Engineer: The target is a TlpA family protein disulfide reductase from Myxococcota: MAVRPPSPKRCALTLFVSLLVPTLSGCGGGSFGAQPGPGGASGKPAPALAGKTVDGEPFELTALRGQVVLVNVWATWCAPCREELPELRALHEAHAARGFTVVGVSVDRPAALRQVVQMADSFGLTYPIVFDPESRVANAWNVHGYPTSFLVDRDGNLRWRRDGLVRPNDAELTALLELALAAAAPP

The starting minibinder is: DDRRYYKMDYNEDDDKYSFYYYLNGKKFKGAFKKDFDEKEFEEKFKNELDGEELEEIKENFKEFLKQR

Folding the sequences together gives this model.
Amino acid sequence: MAVRPPSPKRCALTLFVSLLVPTLSGCGGGSFGAQPGPGGASGKPAPALAGKTVDGEPFELTALRGQVVLVNVWATWCAPCREELPELRALHEAHAARGFTVVGVSVDRPAALRQVVQMADSFGLTYPIVFDPESRVANAWNVHGYPTSFLVDRDGNLRWRRDGLVRPNDAELTALLELALAAAAPP
Amino acid sequence: DDRRYYKMDYNEDDDKYSFYYYLNGKKFKGAFKKDFDEKEFEEKFKNELDGEELEEIKENFKEFLKQR
Repeated sequence: MAVRPPSPKRCALTLFVSLLVPTLSGCGGGSFGAQPGPGGASGKPAPALAGKTVDGEPFELTALRGQVVLVNVWATWCAPCREELPELRALHEAHAARGFTVVGVSVDRPAALRQVVQMADSFGLTYPIVFDPESRVANAWNVHGYPTSFLVDRDGNLRWRRDGLVRPNDAELTALLELALAAAAPP
Repeated sequence: DDRRYYKMDYNEDDDKYSFYYYLNGKKFKGAFKKDFDEKEFEEKFKNELDGEELEEIKENFKEFLKQR
């Protein structure tokens, strides 16, 4: 009698190892959260984002309910992060009156706080930057590399994720941002 | 695919830097000892990265190291 495999295929180690994102070599990647959907199709609550800004002010994302928020996780040492800062500034300035803001999350180490402030000043950034030197926010948001950006709607739900820089006139972001901005603010 | 994103960490216990790069559809990960060697890095990746890509990663590494 041929012995059937007695244990279930719960050798999850092999399956779990094959779920390593970097080892999915045949996958083009990027389809996770990359599919532009109608505003309501994928709206799970954003993870917690709380801490102190680089200016020492307390910050909580929940205080921004009613606004559309672009969360940008970055570091000063990251070249593509620096490359996108002018576009993030432009988006913030262009849509602020419509209930939009950018929130930066710096994963720079504690000794680099002054460098974060100096870089933000040199790019003319006026939006809040949360200092996350232990990557607590980045980890809670499943950030695997920088820059990574997320669009959060007025109800605090995730609508979009970009692994990599945001370019001027990004068609996917433009469409989703307009949908999120057109939605009514909650009471 | 023109996305570029990077993660780098330092482990004090074994004095190693670990990294993950996604670069224009290419994925790389690995580790270096504390003493970053640009020539060793270039030799390891010269056949997989063009010169501009290679210089960007080296720049990121150098800037990251300044924060230690």

Where do they meet?

Analyst: Mostly at target loops. On the binder's first strand, Tyr6 lies against target Trp77 and Pro80 and pairs backbones with target Tyr146. The binder's second helix also covers target Trp77. These structures are computed rather than measured, as is every verdict on whether a mutation helps or harms binding.

Engineer: Call the best design so far the template. What do Glu59Trp and Gln67Glu do?

Analyst: They are predicted to destabilize the complex greatly. Binder Glu59 forms a salt bridge with target Arg82, while binder Gln67 hydrogen-bonds to target Thr76, Asp108 and Arg109. The mutant has no reliable placement, but tryptophan cannot keep that bridge, and glutamate may repel Asp108.

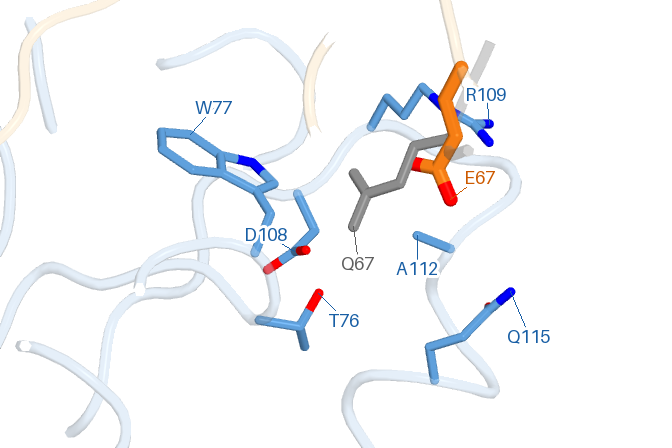
Gln67Glu near target Thr76, Asp108 and Arg109, with the old side chain gray, the new orange and target residues blue. In every panel, a dashed line is a polar contact in that particular model; some don't hold up in repeat predictions, and the text doesn't count them.

Engineer: What about Asp2Tyr with Met8Gln?

Analyst: That pair ranks far lower. Binder Tyr2 rests against target Arg167, replacing a salt bridge, while binder Gln8 keeps methionine's contact with target Trp77. The binder shifts and loses its bridge to target Arg82 too, so lost charge pairing may contribute.

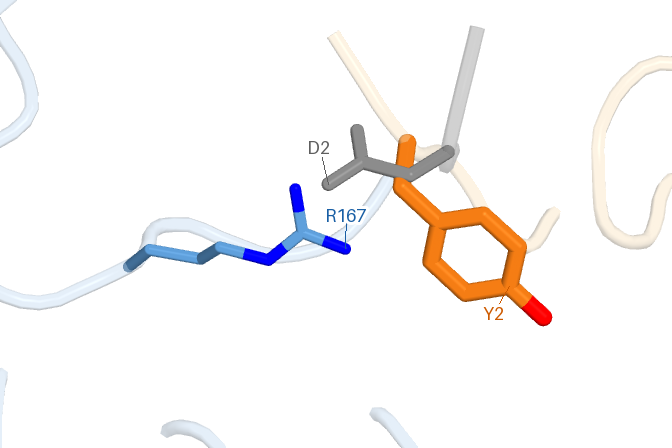
Asp2Tyr beside target Arg167.

Engineer: And Asn60Asp, in the second helix?

Analyst: Predicted binding is stronger, and this becomes the template. Binder Asn60 touches target Trp77 and hydrogen-bonds to Ala79's backbone; aspartate only grazes Ala79. The benefit may be indirect: binder Tyr6 gains contacts with target Cys78 and Ala79, and binder Glu63 bridges to target Arg82, although two other salt bridges disappear.

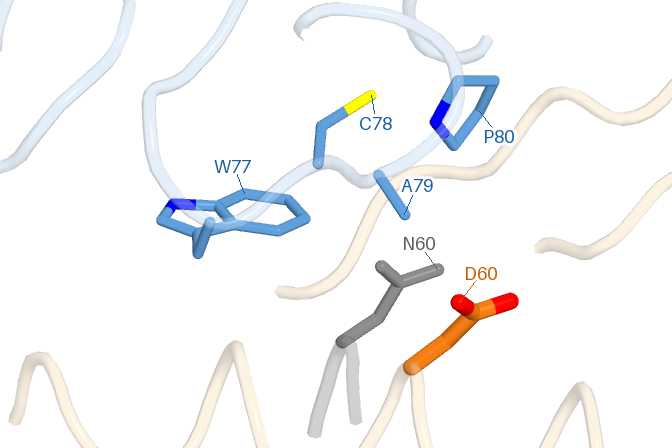
Asn60Asp with target Trp77, Cys78, Ala79 and Pro80.

Engineer: How does Lys7Glu fare?

Analyst: It ranks lower. This binder loop residue keeps target His144 but trades Tyr146 for Gly145. Binder Tyr6's hydrogen bond to target Ala79 and binder Glu63's bridge also vanish, possibly undoing the previous gain.

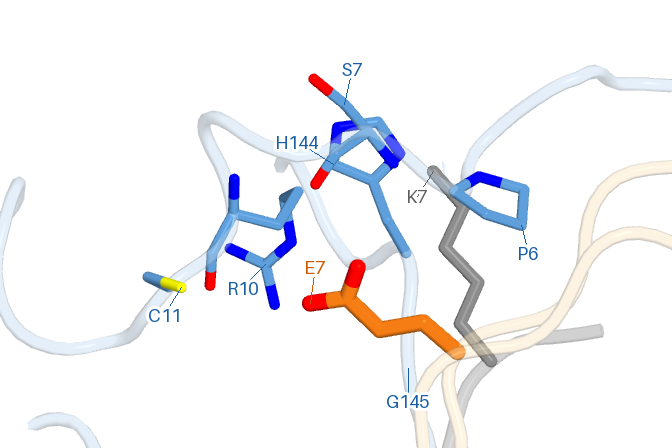
Lys7Glu near target His144 and Gly145, with the old binder overlaid on the new pose.

Engineer: Does Arg4Lys matter?

Analyst: Predicted binding is essentially unchanged, so the template keeps arginine. Either positive side chain on this strand touches target Pro80, which may explain the tolerance.

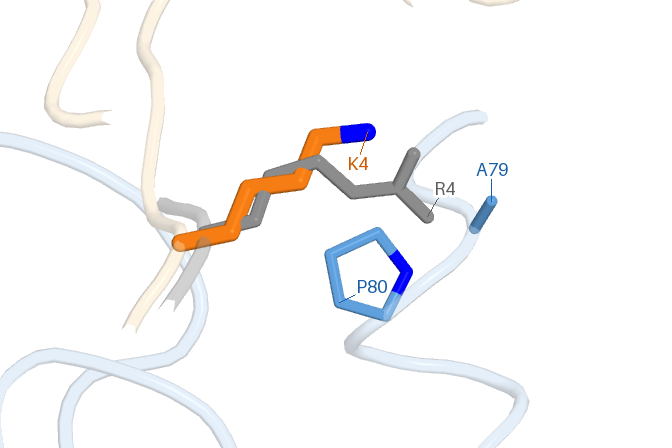
Arg4Lys beside target Ala79 and Pro80.

Engineer: What happens with Tyr6Arg and Glu63Asp?

Analyst: Predicted binding is much weaker. Binder Tyr6 and Glu63 both touch target Trp77, and Glu63 bridges to target Arg82. The new contacts are uncertain, but removing an aromatic ring and shortening an acid could each loosen that fit.

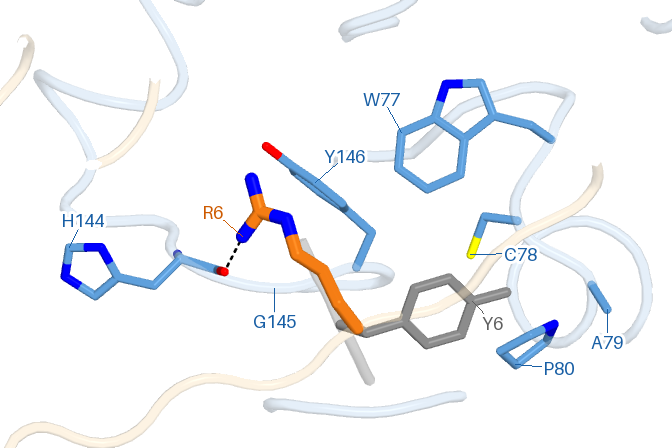
Tyr6Arg among target Trp77, Pro80 and Tyr146.

Engineer: And Arg3Tyr with Tyr5Arg?

Analyst: This step ranks far below the template. Binder Arg3 only brushes target Asp163, whereas binder Tyr5 covers target Gly145, Tyr146, Asp163 and Gly164. Losing that ring is a plausible cause, but no dependable arrangement emerges and neither mutation is isolated.

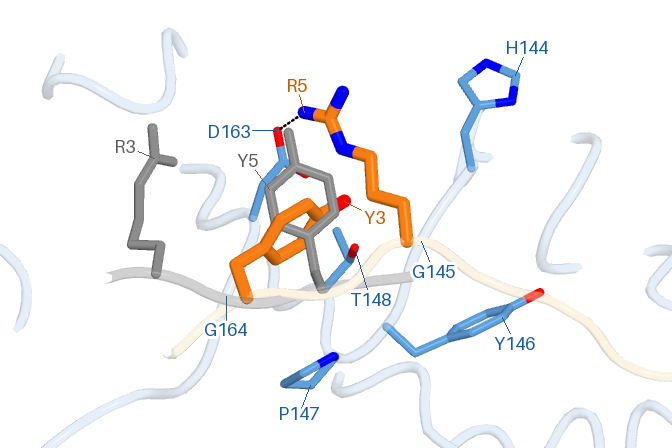
Tyr5Arg and Arg3Tyr with target Gly145, Tyr146, Asp163 and Gly164.

Engineer: What does Phe64Ile do?

Analyst: It is predicted to weaken binding sharply. Binder Phe64 leans from the second helix onto target Trp77; with isoleucine, the binder cannot be placed confidently. Hydrophobicity alone seems insufficient, suggesting that the ring's flat face or reach matters.

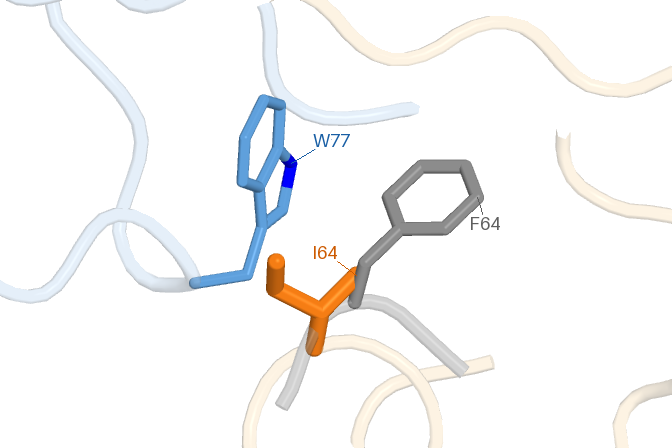
Phe64Ile beside target Trp77.

Engineer: How about Met8Pro with Phe28Ile?

Analyst: Together they are predicted to stabilize the complex, and both join the template. Binder Pro8 keeps methionine's contact with target Trp77 and adds Tyr146. Binder position 28, on the fourth strand, has no lasting target contact either way. The binder shifts, its Asp1 pairing backbones with target Leu165 and its Tyr5 taking Tyr6's place. Proline may stiffen the loop usefully, but the credit belongs to the pair.

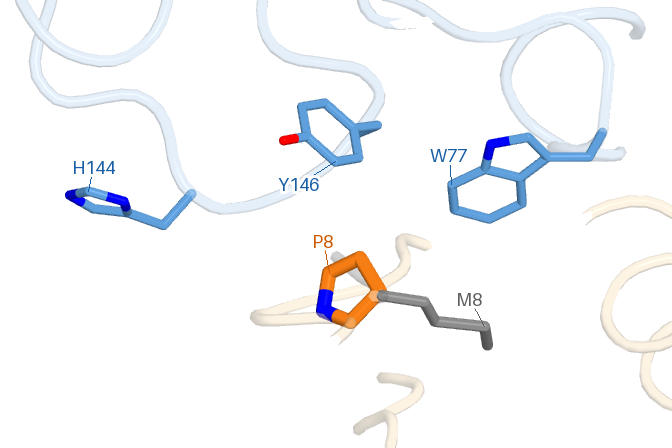
Met8Pro with target Trp77, His144 and Tyr146.

Engineer: What follows from Arg3Ala and Tyr6Phe?

Analyst: The design ranks lower. Alanine gives up binder Arg3's salt bridge to target Glu83 and contact with Leu165. Binder position 6 moves from target His144 to Trp77 and Tyr146, and binder Asp1 releases target Leu165. Loosening the binder's N-terminus may outweigh the new contacts.

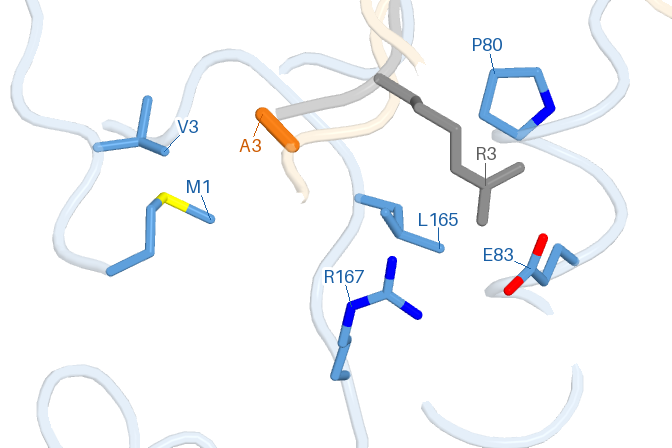
Arg3Ala near target Glu83, Leu165 and Arg167.

Engineer: And Asp1Trp with Gln67Arg?

Analyst: Predicted binding is far weaker. Binder Trp1 merely skims target Leu165, losing the backbone bond. Binder Arg67 still reaches target Thr76 but leaves Asp108, Arg109 and Ala112 and approaches Arg82, where like charges may repel.

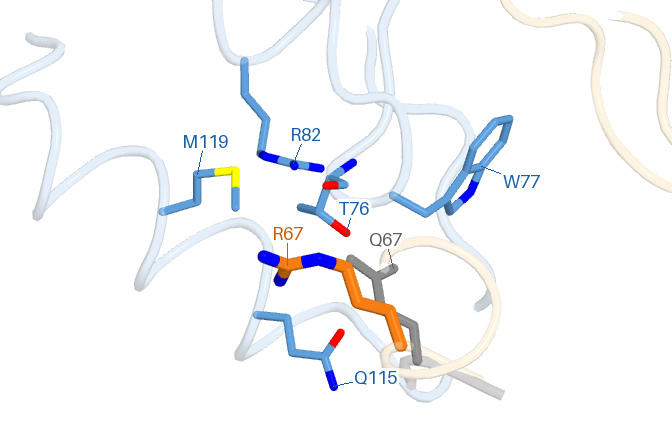
Gln67Arg near target Thr76, Trp77 and Arg82, with the old binder overlaid on the new pose.

Engineer: Where do Asp2Leu and Arg3Ser rank?

Analyst: Much lower. Binder position 2 goes from grazing target Asp163 and Gly164 to touching Pro80. Binder Ser3 takes over Asp1's backbone bond to target Leu165, but cannot replace arginine's bridge to target Glu83, a possible cost.

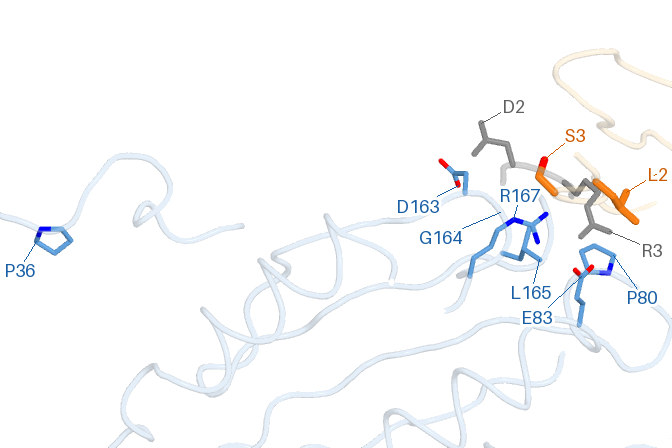
Arg3Ser and Asp2Leu with target Pro80, Glu83 and Leu165.

Engineer: What about Asn11Glu, on the second strand?

Analyst: It is predicted to destabilize the complex substantially. Neither side chain consistently touches the target. Binder Asp1 loses target Leu165, but the contacts do not explain why.

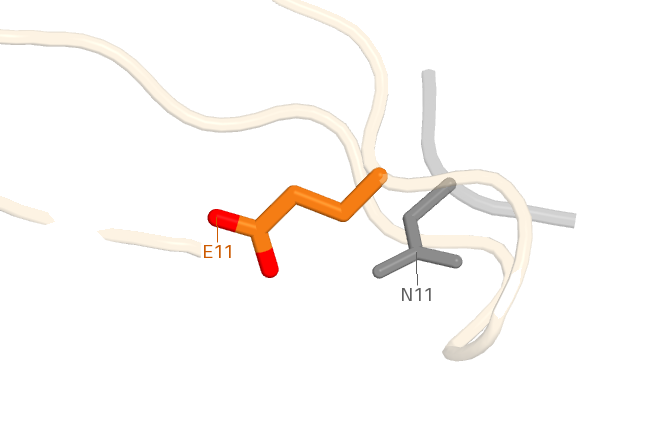
Asn11Glu, with no target residue close enough to draw.

Engineer: And Asp2Tyr with Tyr5Met?

Analyst: They rank far lower. Binder position 2 moves from the edge of target Asp163 and Gly164 to Arg162. Binder Met5 retains target Trp77 and the Tyr146 backbone bond but loses Cys78 and Pro80. A flexible chain may cover this patch less well than a ring, though either mutation could be responsible.

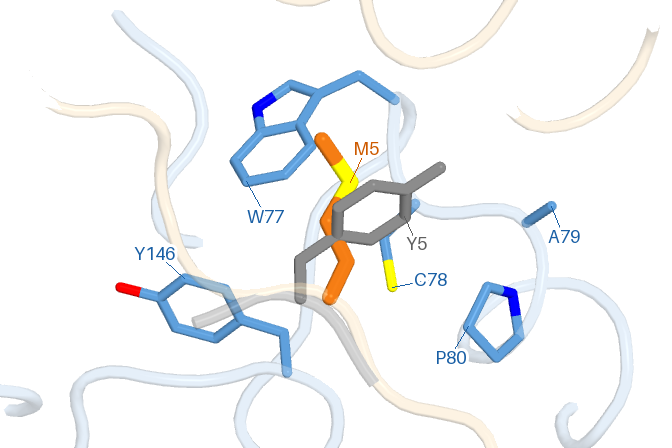
Tyr5Met with target Trp77, Cys78, Pro80 and Tyr146.

Engineer: What does Arg68Lys do at the binder's C-terminus?

Analyst: It is predicted to weaken binding. Binder Arg68 lies against target Arg109 despite their like charges; lysine instead pairs backbones with target Ala111. That exchange does not obviously explain the decline, though binder Pro8 also loses target Tyr146.

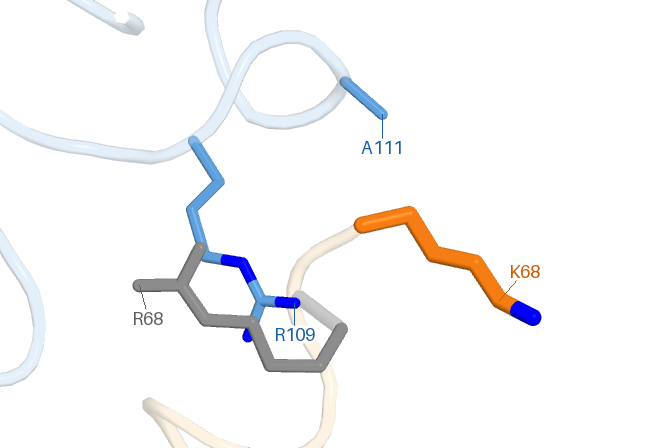
Arg68Lys near target Arg109 and Ala111, with the old binder overlaid on the new pose.

Engineer: How do Arg4Val and Pro8Tyr fare?

Analyst: Predicted binding is much weaker. Binder position 4 leaves target Asp163 and Gly164 for Pro80 and Leu165, while binder Tyr8 keeps target Trp77 but loses Tyr146. The binder shifts and its Asp1 loses target Leu165 and Arg167, suggesting a less favorable strand alignment.

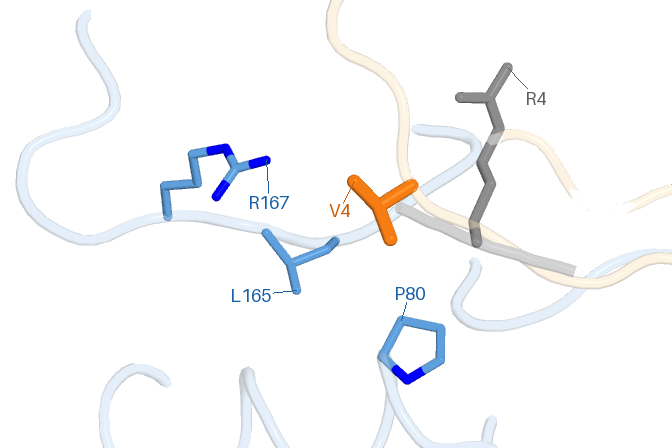
Arg4Val near target Pro80, Leu165 and Arg167, with the old binder overlaid on the new pose.

Engineer: Which design ranks highest overall?

Analyst: The one carrying Met8Pro, Phe28Ile and Asn60Asp, which ranks far above the start and has a confidently predicted interface: DDRRYYKPDYNEDDDKYSFYYYLNGKKIKGAFKKDFDEKEFEEKFKNELDGEELEEIKEDFKEFLKQR

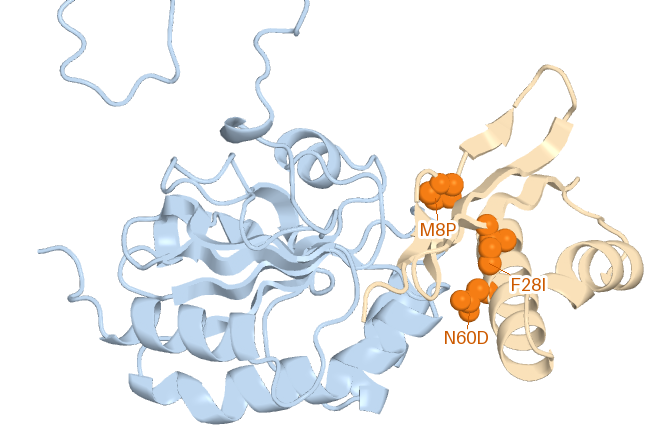
The final complex, with the target pale blue, the binder pale orange and side chains that differ from the start as orange spheres.

Engineer: What does this target want from a binder?

Analyst: The predictions favor rings around target Trp77: binder Tyr5, Pro8 and Phe64, with the clearest evidence for Phe64. Binder Asp1, Tyr5 and Lys7 pair backbones with target Leu165, Tyr146 and His144, respectively. Complementary charges flank this core, with binder Arg3 meeting target Glu83 and, in the final arrangement, binder Asp60 meeting target Arg82. At binder position 67, a neutral amide appears to suit target Thr76, Asp108 and Arg109.

They disfavor isoleucine at binder position 64, glutamate at 7 or 11, and lysine at 68. Paired mutations also suggest, less directly, avoiding a charge at 67 or the loss of binder Arg3 or Tyr5.